Variants of a minibinder against an Imm33-like protein

The target was a bacterial Imm33-like domain-containing protein, or possibly one domain of it.

Target sequence: MENSPYKEIQMDVCHRFRAPYYDCGWNLKLGISRNVRTGLLPIRGVRTPPENGTSGWYIWAGEEMSQAEDFFVPLHTRHIPHWCKIVIPYLGLAPGWRFIVTPDYEDVWHKDNTEE

Starting binder, 81 residues: NRRERRLRRIRRIREILRRLRRLLAVLQASAAADPSYEQNFGSSGEISPSEFKKFFAIKYIQIMEELIEEYEAELERLERQ

The two are predicted to dock like this:
């Protein structure tokens, strides 16, 4: 599988947060909410184990979630620059990892990490 | 100050949890009423574009459950400080 054109910046994020690098699945699909296109912030992502042709990424905007059963829609990862380029550096995080980002803020953690 | 930030975070997390639990209950009830959501997604092969809708609806519920667990753990930690 070919690496994404953003591998270096994705590895930089992983290094900064002491997280393992995992291929972002550039030619796979991810789940994304249309609300990332509305200007809502922050942008949130969670990565689950890849399955069914997906990279395991699920991405949405804001703190509000909705009753819409189609909250997540499929998107080829390579189309992310047209939807939400701010998340690209974080897509190299491994399954189990989360991010919350804005242009001026970033936070990255693992679901089992209870940093207290 | 730190105490004021901690208390604001606690109130915020409680509000988030209240909203997430309510939403989760609605989504779970909807899924339970629709037998088409019992589609098998355990295979390692790719699924059709039309199958992604149901797959993603199930993943949405699962992710919401995980977020609730994470917020509950954070709240518990903050309340013990």
């Amino acid at each position: 599988m070919e690496n994404s054109p953003y591998k270096e910046i994705q590895m930089d994020v992983c290094h900064r947060f002491r997280a393992p690098y995992y291929d972002c699945g550039w030619n796979l699909k991810l789940g994304i909410s249309r609300n990332v296109r509305t200007g809502l912030l922050p942008i949130r992502g969670v990565r689950t184990p890849p399955e069914n042709g997906t990279s395991g990424w699920y991405i949405w905007a804001g703190e509000e979630m909705s009753q819409a059963e189609d909250f997540f829609v499929p998107l080829h990862t390579r189309h992310i620059p047209h939807w939400c380029k701010i998340v690209i550096p974080y897509l190299g995080l491994a399954p189990g990892w989360r991010f919350i980002v804005t242009p001026d803020y970033e936070d990255v953690w693992h679901k089992d990490n209870t940093e207290e | 100050n730190r105490r004021e930030r901690r208390l604001r975070r606690i109130r915020r997390i409680r509000e988030i949890l209240r909203r997430l639990r309510r939403l989760l209950a609605v989504l779970q009830a909807s899924a339970a009423a629709d037998p088409s959501y019992e589609q098998n997604f355990g295979s390692s092969g790719e699924i059709s574009p039309s199958e992604f809708k149901k797959f993603f609806a199930i993943k949405y519920i699962q992710i919401m459950e995980e977020l609730i667990e994470e917020y509950e753990a954070e709240l518990e930690r903050l309340e013990r400080q």

The target's site combined a hydrophobic surface, including Val46, Tyr58, Trp60, Met65 and Phe72, with polar loops around Asn52 and from Glu63 to Glu69. Its strands also presented the basic residues Lys29, Arg44 and Arg98. The starting binder laid helix 2 across the hydrophobic surface and helix 1 along the Glu63 to Glu69 stretch, with a loop joining the helices. Every structure and binding outcome below came from prediction, with nothing measured.

1. Following Phe56Ile + Leu67Asp, the binder was predicted to bind more weakly than the starting design. On helix 2, Phe56 had nestled among target Leu30, Gly31, Thr54, Tyr58, Phe72, Val73 and Pro74, whereas isoleucine reached only Tyr58 and Phe72. Asp67 exchanged leucine's packing against target Trp60 and Met65 for a salt bridge to target Arg44. Lost hydrophobic contact probably outweighed the gains, though neither edit was tested alone.

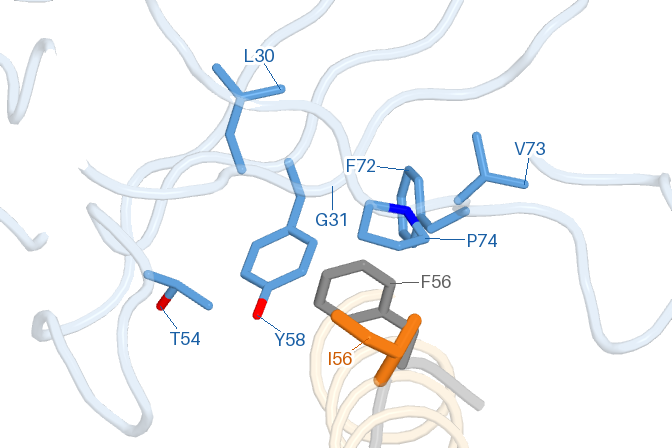
Phe56Ile, with the old side chain in gray, the new one in orange and target residues, including Tyr58, Phe72 and Pro74, in blue. Dashes in these pictures mark polar contacts in a single prediction; a bond that most other predictions lack is treated as absent in the text.

2. If given Gly45Ser, the binder was expected to bind no differently. This loop position grazed target Asn52 as glycine and target Gly53 as serine, so the added hydroxyl apparently had little to engage. The starting design was retained.

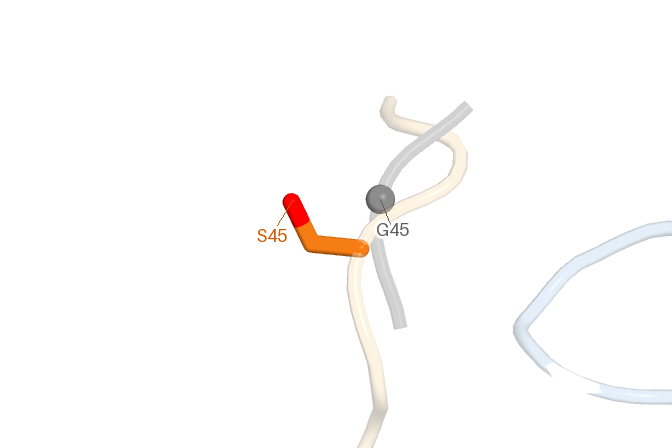
Gly45Ser, with no target residue near enough to be drawn.

3. In the model, Arg77Gly appeared to leave the binder no better or worse at binding. Arg77, late in helix 2, had rested against the target's last residue, Glu116, and glycine gave up that contact. Chain ends are often mobile, which may explain why it counted for little. The edit was not kept.

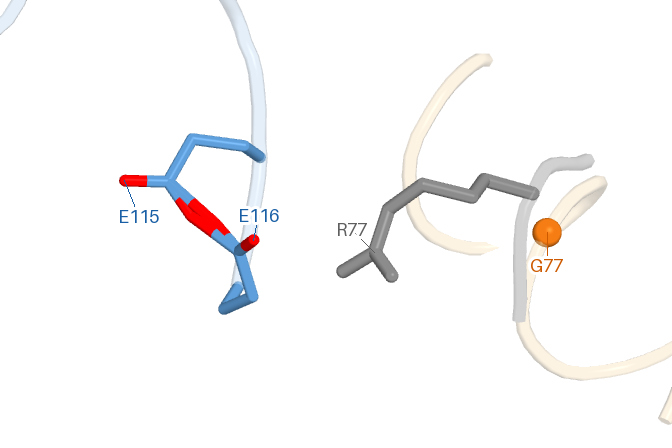
Arg77Gly beside target Glu115 and Glu116.

4. Following Ile63Val, predicted binding was about as strong as before. Shorter by a methyl group, this helix 2 side chain no longer reached target Val46 but still met Tyr58, Trp60 and Phe72. Keeping those aromatic partners seemed sufficient. The starting design remained the best design so far.

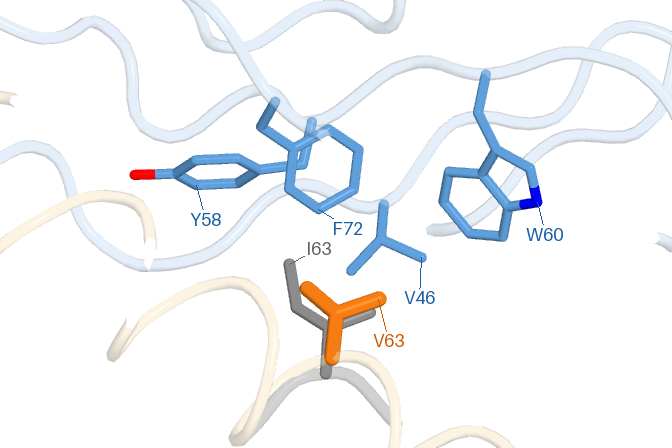
Ile63Val among target Val46, Tyr58, Trp60 and Phe72.

5. Given Phe52Tyr, the binder was predicted to bind the target better. Phe52, early in helix 2, had lain against target Lys29 and Thr54. Tyrosine kept Lys29, traded Thr54 for Pro74 and hydrogen-bonded to the backbone of target Asn52. A ring bearing a hydroxyl plausibly suited this border between strand and polar loop. Binder Lys54 also gained a salt bridge to target Glu69. This variant became the best design so far.

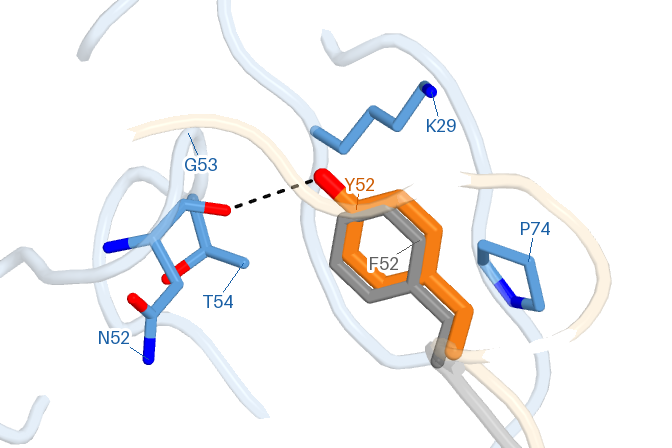
Phe52Tyr with target Lys29, Asn52, Gly53, Thr54 and Pro74.

6. In the model, Tyr71Trp appeared to leave the binder worse at binding than the best design so far. Tyr71 on helix 2 had hydrogen-bonded to target Arg44, while tryptophan, bulkier and lacking the hydroxyl, found no lasting partner. That loss may have been the cause, along with the loss of the bridge from binder Lys54 to target Glu69. Tyr71 stayed.

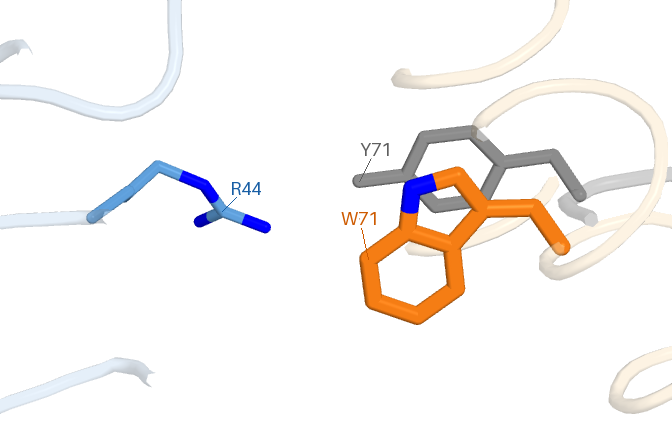
Tyr71Trp beside target Arg44.

7. Following Arg19Leu + Pro35Tyr, computed binding was far weaker. Arg19 on helix 1 had formed a salt bridge with target Glu64, which uncharged leucine could not replace. Loop position 35 made no consistent contact as either residue, yet target Glu69 lost its contacts with binder Tyr37, Lys54 and Ala57. Removing the rigid proline may have reshaped the loop, but the edits' effects could not be separated. Both were dropped.

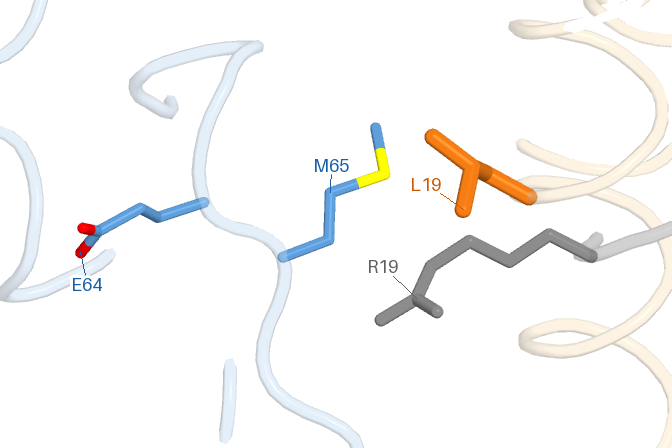
Arg19Leu with target Glu64 and Met65.

8. If given Glu70Ala, the binder was expected to bind worse. Glu70 on helix 2 had paired with target Arg98, and alanine had neither the charge nor the reach to do so. The bridge from binder Lys54 to target Glu69 also disappeared. The result suggested that an acid was useful opposite Arg98, and Glu70 was retained.

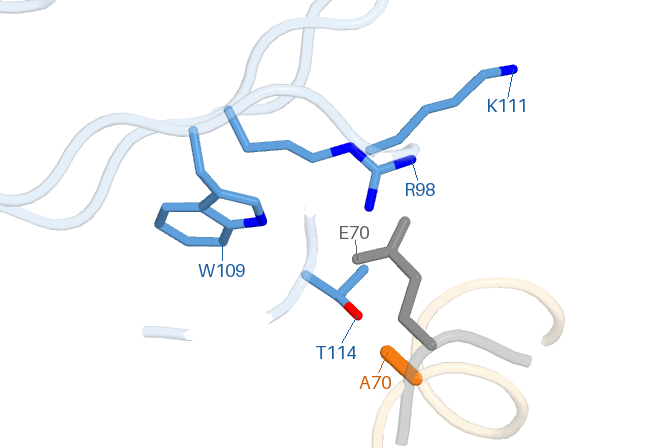
Glu70Ala with target Arg98, Trp109, Lys111 and Thr114.

9. In the model, Leu67Phe appeared to weaken binding. Leucine had sat against target Trp60 and Met65; the ring kept Trp60 but met Val46 and Arg98 in place of Met65. Nearby, binder Ile63 shifted from target Phe72 to Val46, and binder Lys54 and Ala57 parted from target Glu69. The larger side chain may have changed how helix 2 was seated. It was not carried forward.

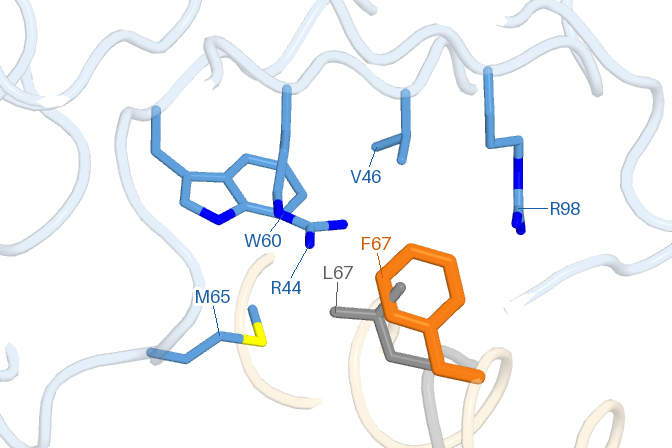
Leu67Phe among target Arg44, Val46, Trp60, Met65 and Arg98.

10. Following Phe41Asn, the binder was predicted to bind more weakly. Phe41 in the loop had only brushed target Asn52, and asparagine made no stable contact, so the local change explained little. An indirect effect was possible, since binder Leu67 lost target Met65, and binder Lys54 and Ala57 lost target Glu69. The edit was set aside.

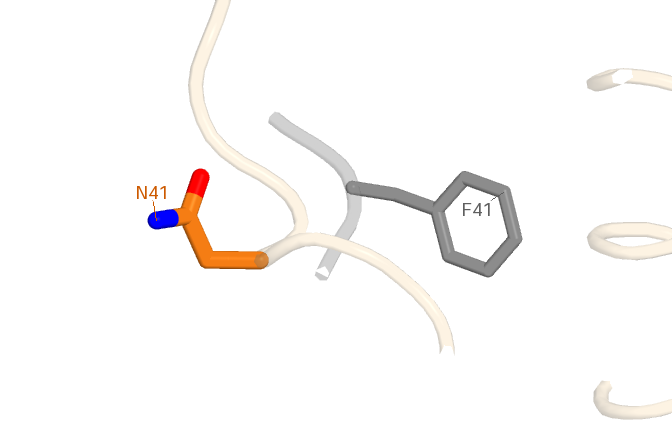
Phe41Asn, with the old binder laid onto the new pose and no target residue close enough to be drawn.

11. Given Ser30Arg, the binder was expected to bind better. Ser30 on helix 1 had hydrogen-bonded to target Glu69 at the start but had no regular partner in the best design so far. Arginine hydrogen-bonded to the backbone of target Gln67 and lay against Glu69. Its length and positive charge probably suited this acidic loop. The edit was carried forward with Phe52Tyr.

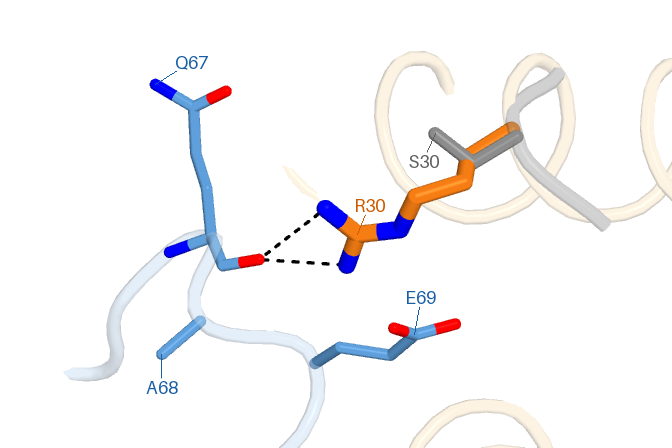
Ser30Arg with target Gln67, Ala68 and Glu69.

12. In the model, Asp34Asn appeared to leave the binder worse at binding. Asp34 in the loop had sat near target Glu69, a pairing of like charges that the neutral amide removed. However, Asn34 made no lasting contact, and binder Lys54 lost its bridge to that glutamate. The aspartate may have helped position nearby basic side chains, though the contacts did not establish this. Asp34 stayed.

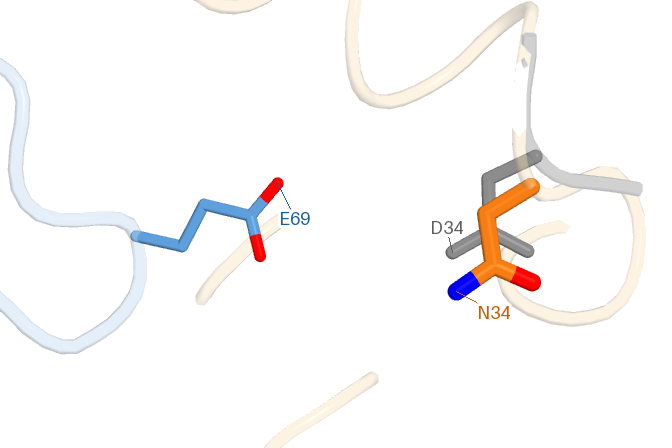
Asp34Asn beside target Glu69.

13. Following Val26Ala + Lys54Gly, predicted binding was far weaker. Ala26 on helix 1 still touched target Gln67, as valine had, but Gly54 gave up the salt bridge to target Glu69. Binder Lys53 took over that pairing, while binder Tyr37 and Phe56 lost packing against target Glu69 and Thr54, respectively. Glycine may have loosened helix 2, although the smaller residue at 26 could also have contributed. Neither edit was kept.

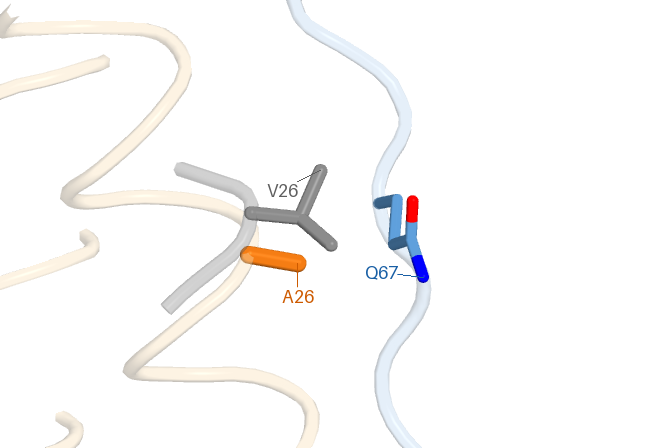
Val26Ala beside target Gln67.

14. If given Ile47Leu + Met64Val, the binder was expected to bind better. Leu47 in the loop rested on target Asn52, as isoleucine had, while Val64 on helix 2 only skimmed target Met65, against which methionine had packed. Binder Lys59 gained contact with target Thr48, and binder Leu23 and Leu27 lost target Ser66 and Gln67, respectively. These shifts did not clearly explain the gain or single out either edit. Both entered the best design so far.

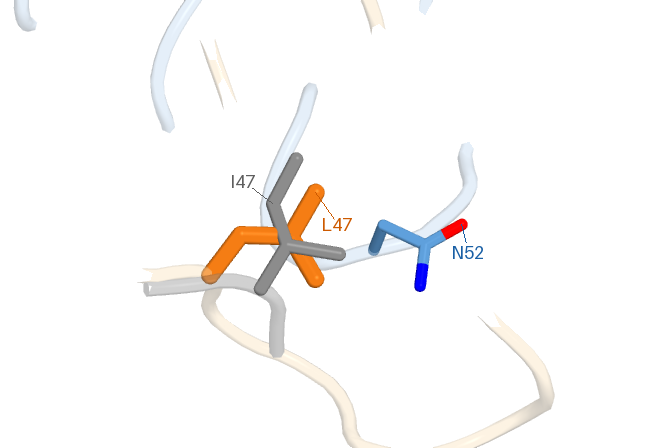
Ile47Leu beside target Asn52.

15. In the model, Tyr71Gln appeared to leave binding about the same, and it was not adopted. Glutamine lost the hydrogen bond to target Arg44, just as tryptophan had in variant 6. That bond therefore seemed dispensable here, and the earlier setback more likely reflected tryptophan's bulk or the accompanying change at binder Lys54.

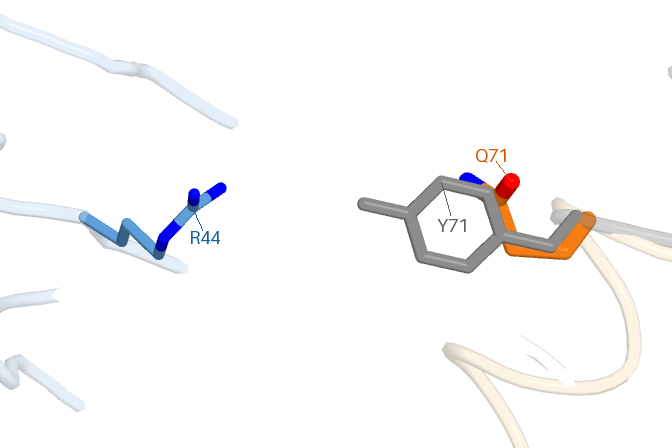
Tyr71Gln beside target Arg44.

16. Following Val26Leu, the binder was predicted to bind about as strongly as before. Either side chain lay against target Gln67, and neighbouring binder Leu27 regained contact with it. Extra hydrophobic bulk apparently offered little against this polar residue, so Val26 was retained.

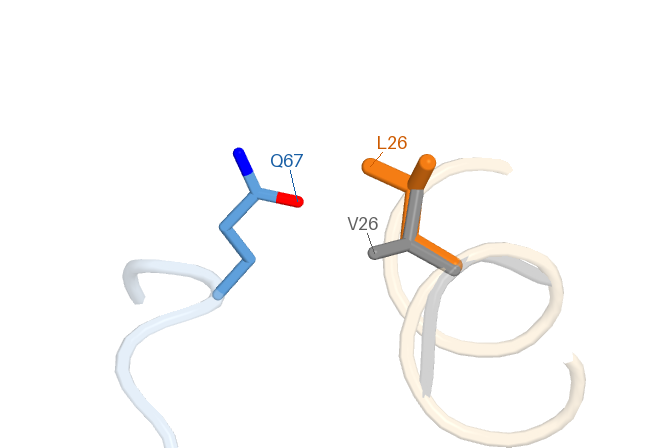
Val26Leu beside target Gln67.

17. Given Phe41Tyr, the binder was expected to bind no differently. A glancing contact with target Asn52 became a hydrogen bond through the binder's backbone, while binder Lys59 lost target Thr48 and binder Arg77 met target Thr114. Taken with variant 10, this suggested that an aromatic ring at 41 supported the loop with or without a hydroxyl. The edit was not kept.

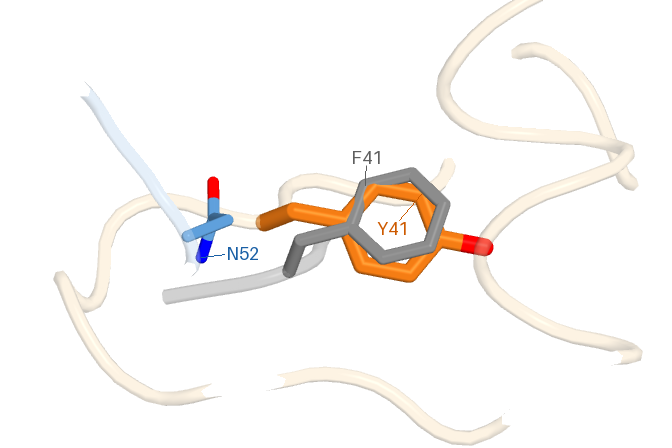
Phe41Tyr beside target Asn52.

The best design overall was variant 14, carrying Ser30Arg + Ile47Leu + Phe52Tyr + Met64Val. It was predicted to bind far better than the start, and its interface was modelled with confidence.

Final sequence: NRRERRLRRIRRIREILRRLRRLLAVLQARAAADPSYEQNFGSSGELSPSEYKKFFAIKYIQIVEELIEEYEAELERLERQ

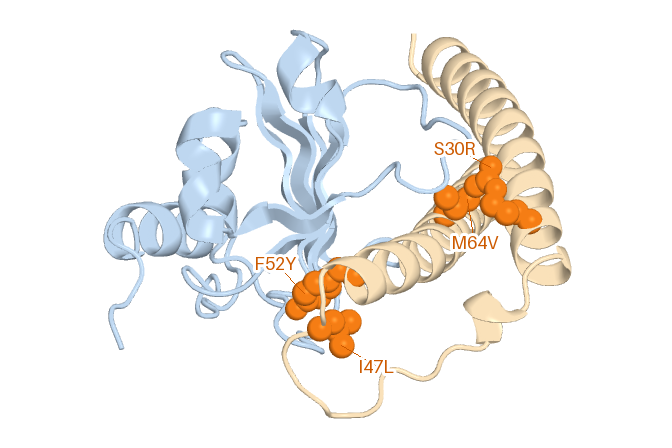
The final complex, with the target in pale blue, the binder in pale orange and side chains that differ from the start as orange spheres.

The predictions favored a hydrophobic face on binder helix 2, with aromatic Phe56 and Tyr60 and aliphatic residues at 63 and 67 covering target Tyr58, Trp60, Met65 and Phe72. Around it, they favored side chains able to hydrogen-bond to the target's backbone: tyrosine at binder 52 and arginine at 30. Binder Leu47 and Val64 were favored as a pair. In the best design, binder Arg12, Arg19, Lys54 and Lys59 met target Glu63, Glu64, Glu69 and Glu51, respectively, while binder Glu66 and Glu70 met target Arg98. Of these charged positions, only 70 was tested alone, and there the acid was preferred to alanine.

On the binder, the predictions tolerated Leu26, Tyr41, Ser45, Val63, Gln71 and Gly77. They argued against larger rings at 67 and 71, and against asparagine in place of Phe41 or Asp34, even though those loop residues looked unhelpful from their contacts. With less certainty, because the edits came in pairs, they also argued against shrinking Phe56, putting a charge at 67, removing the charge at 19 or placing glycine at 54.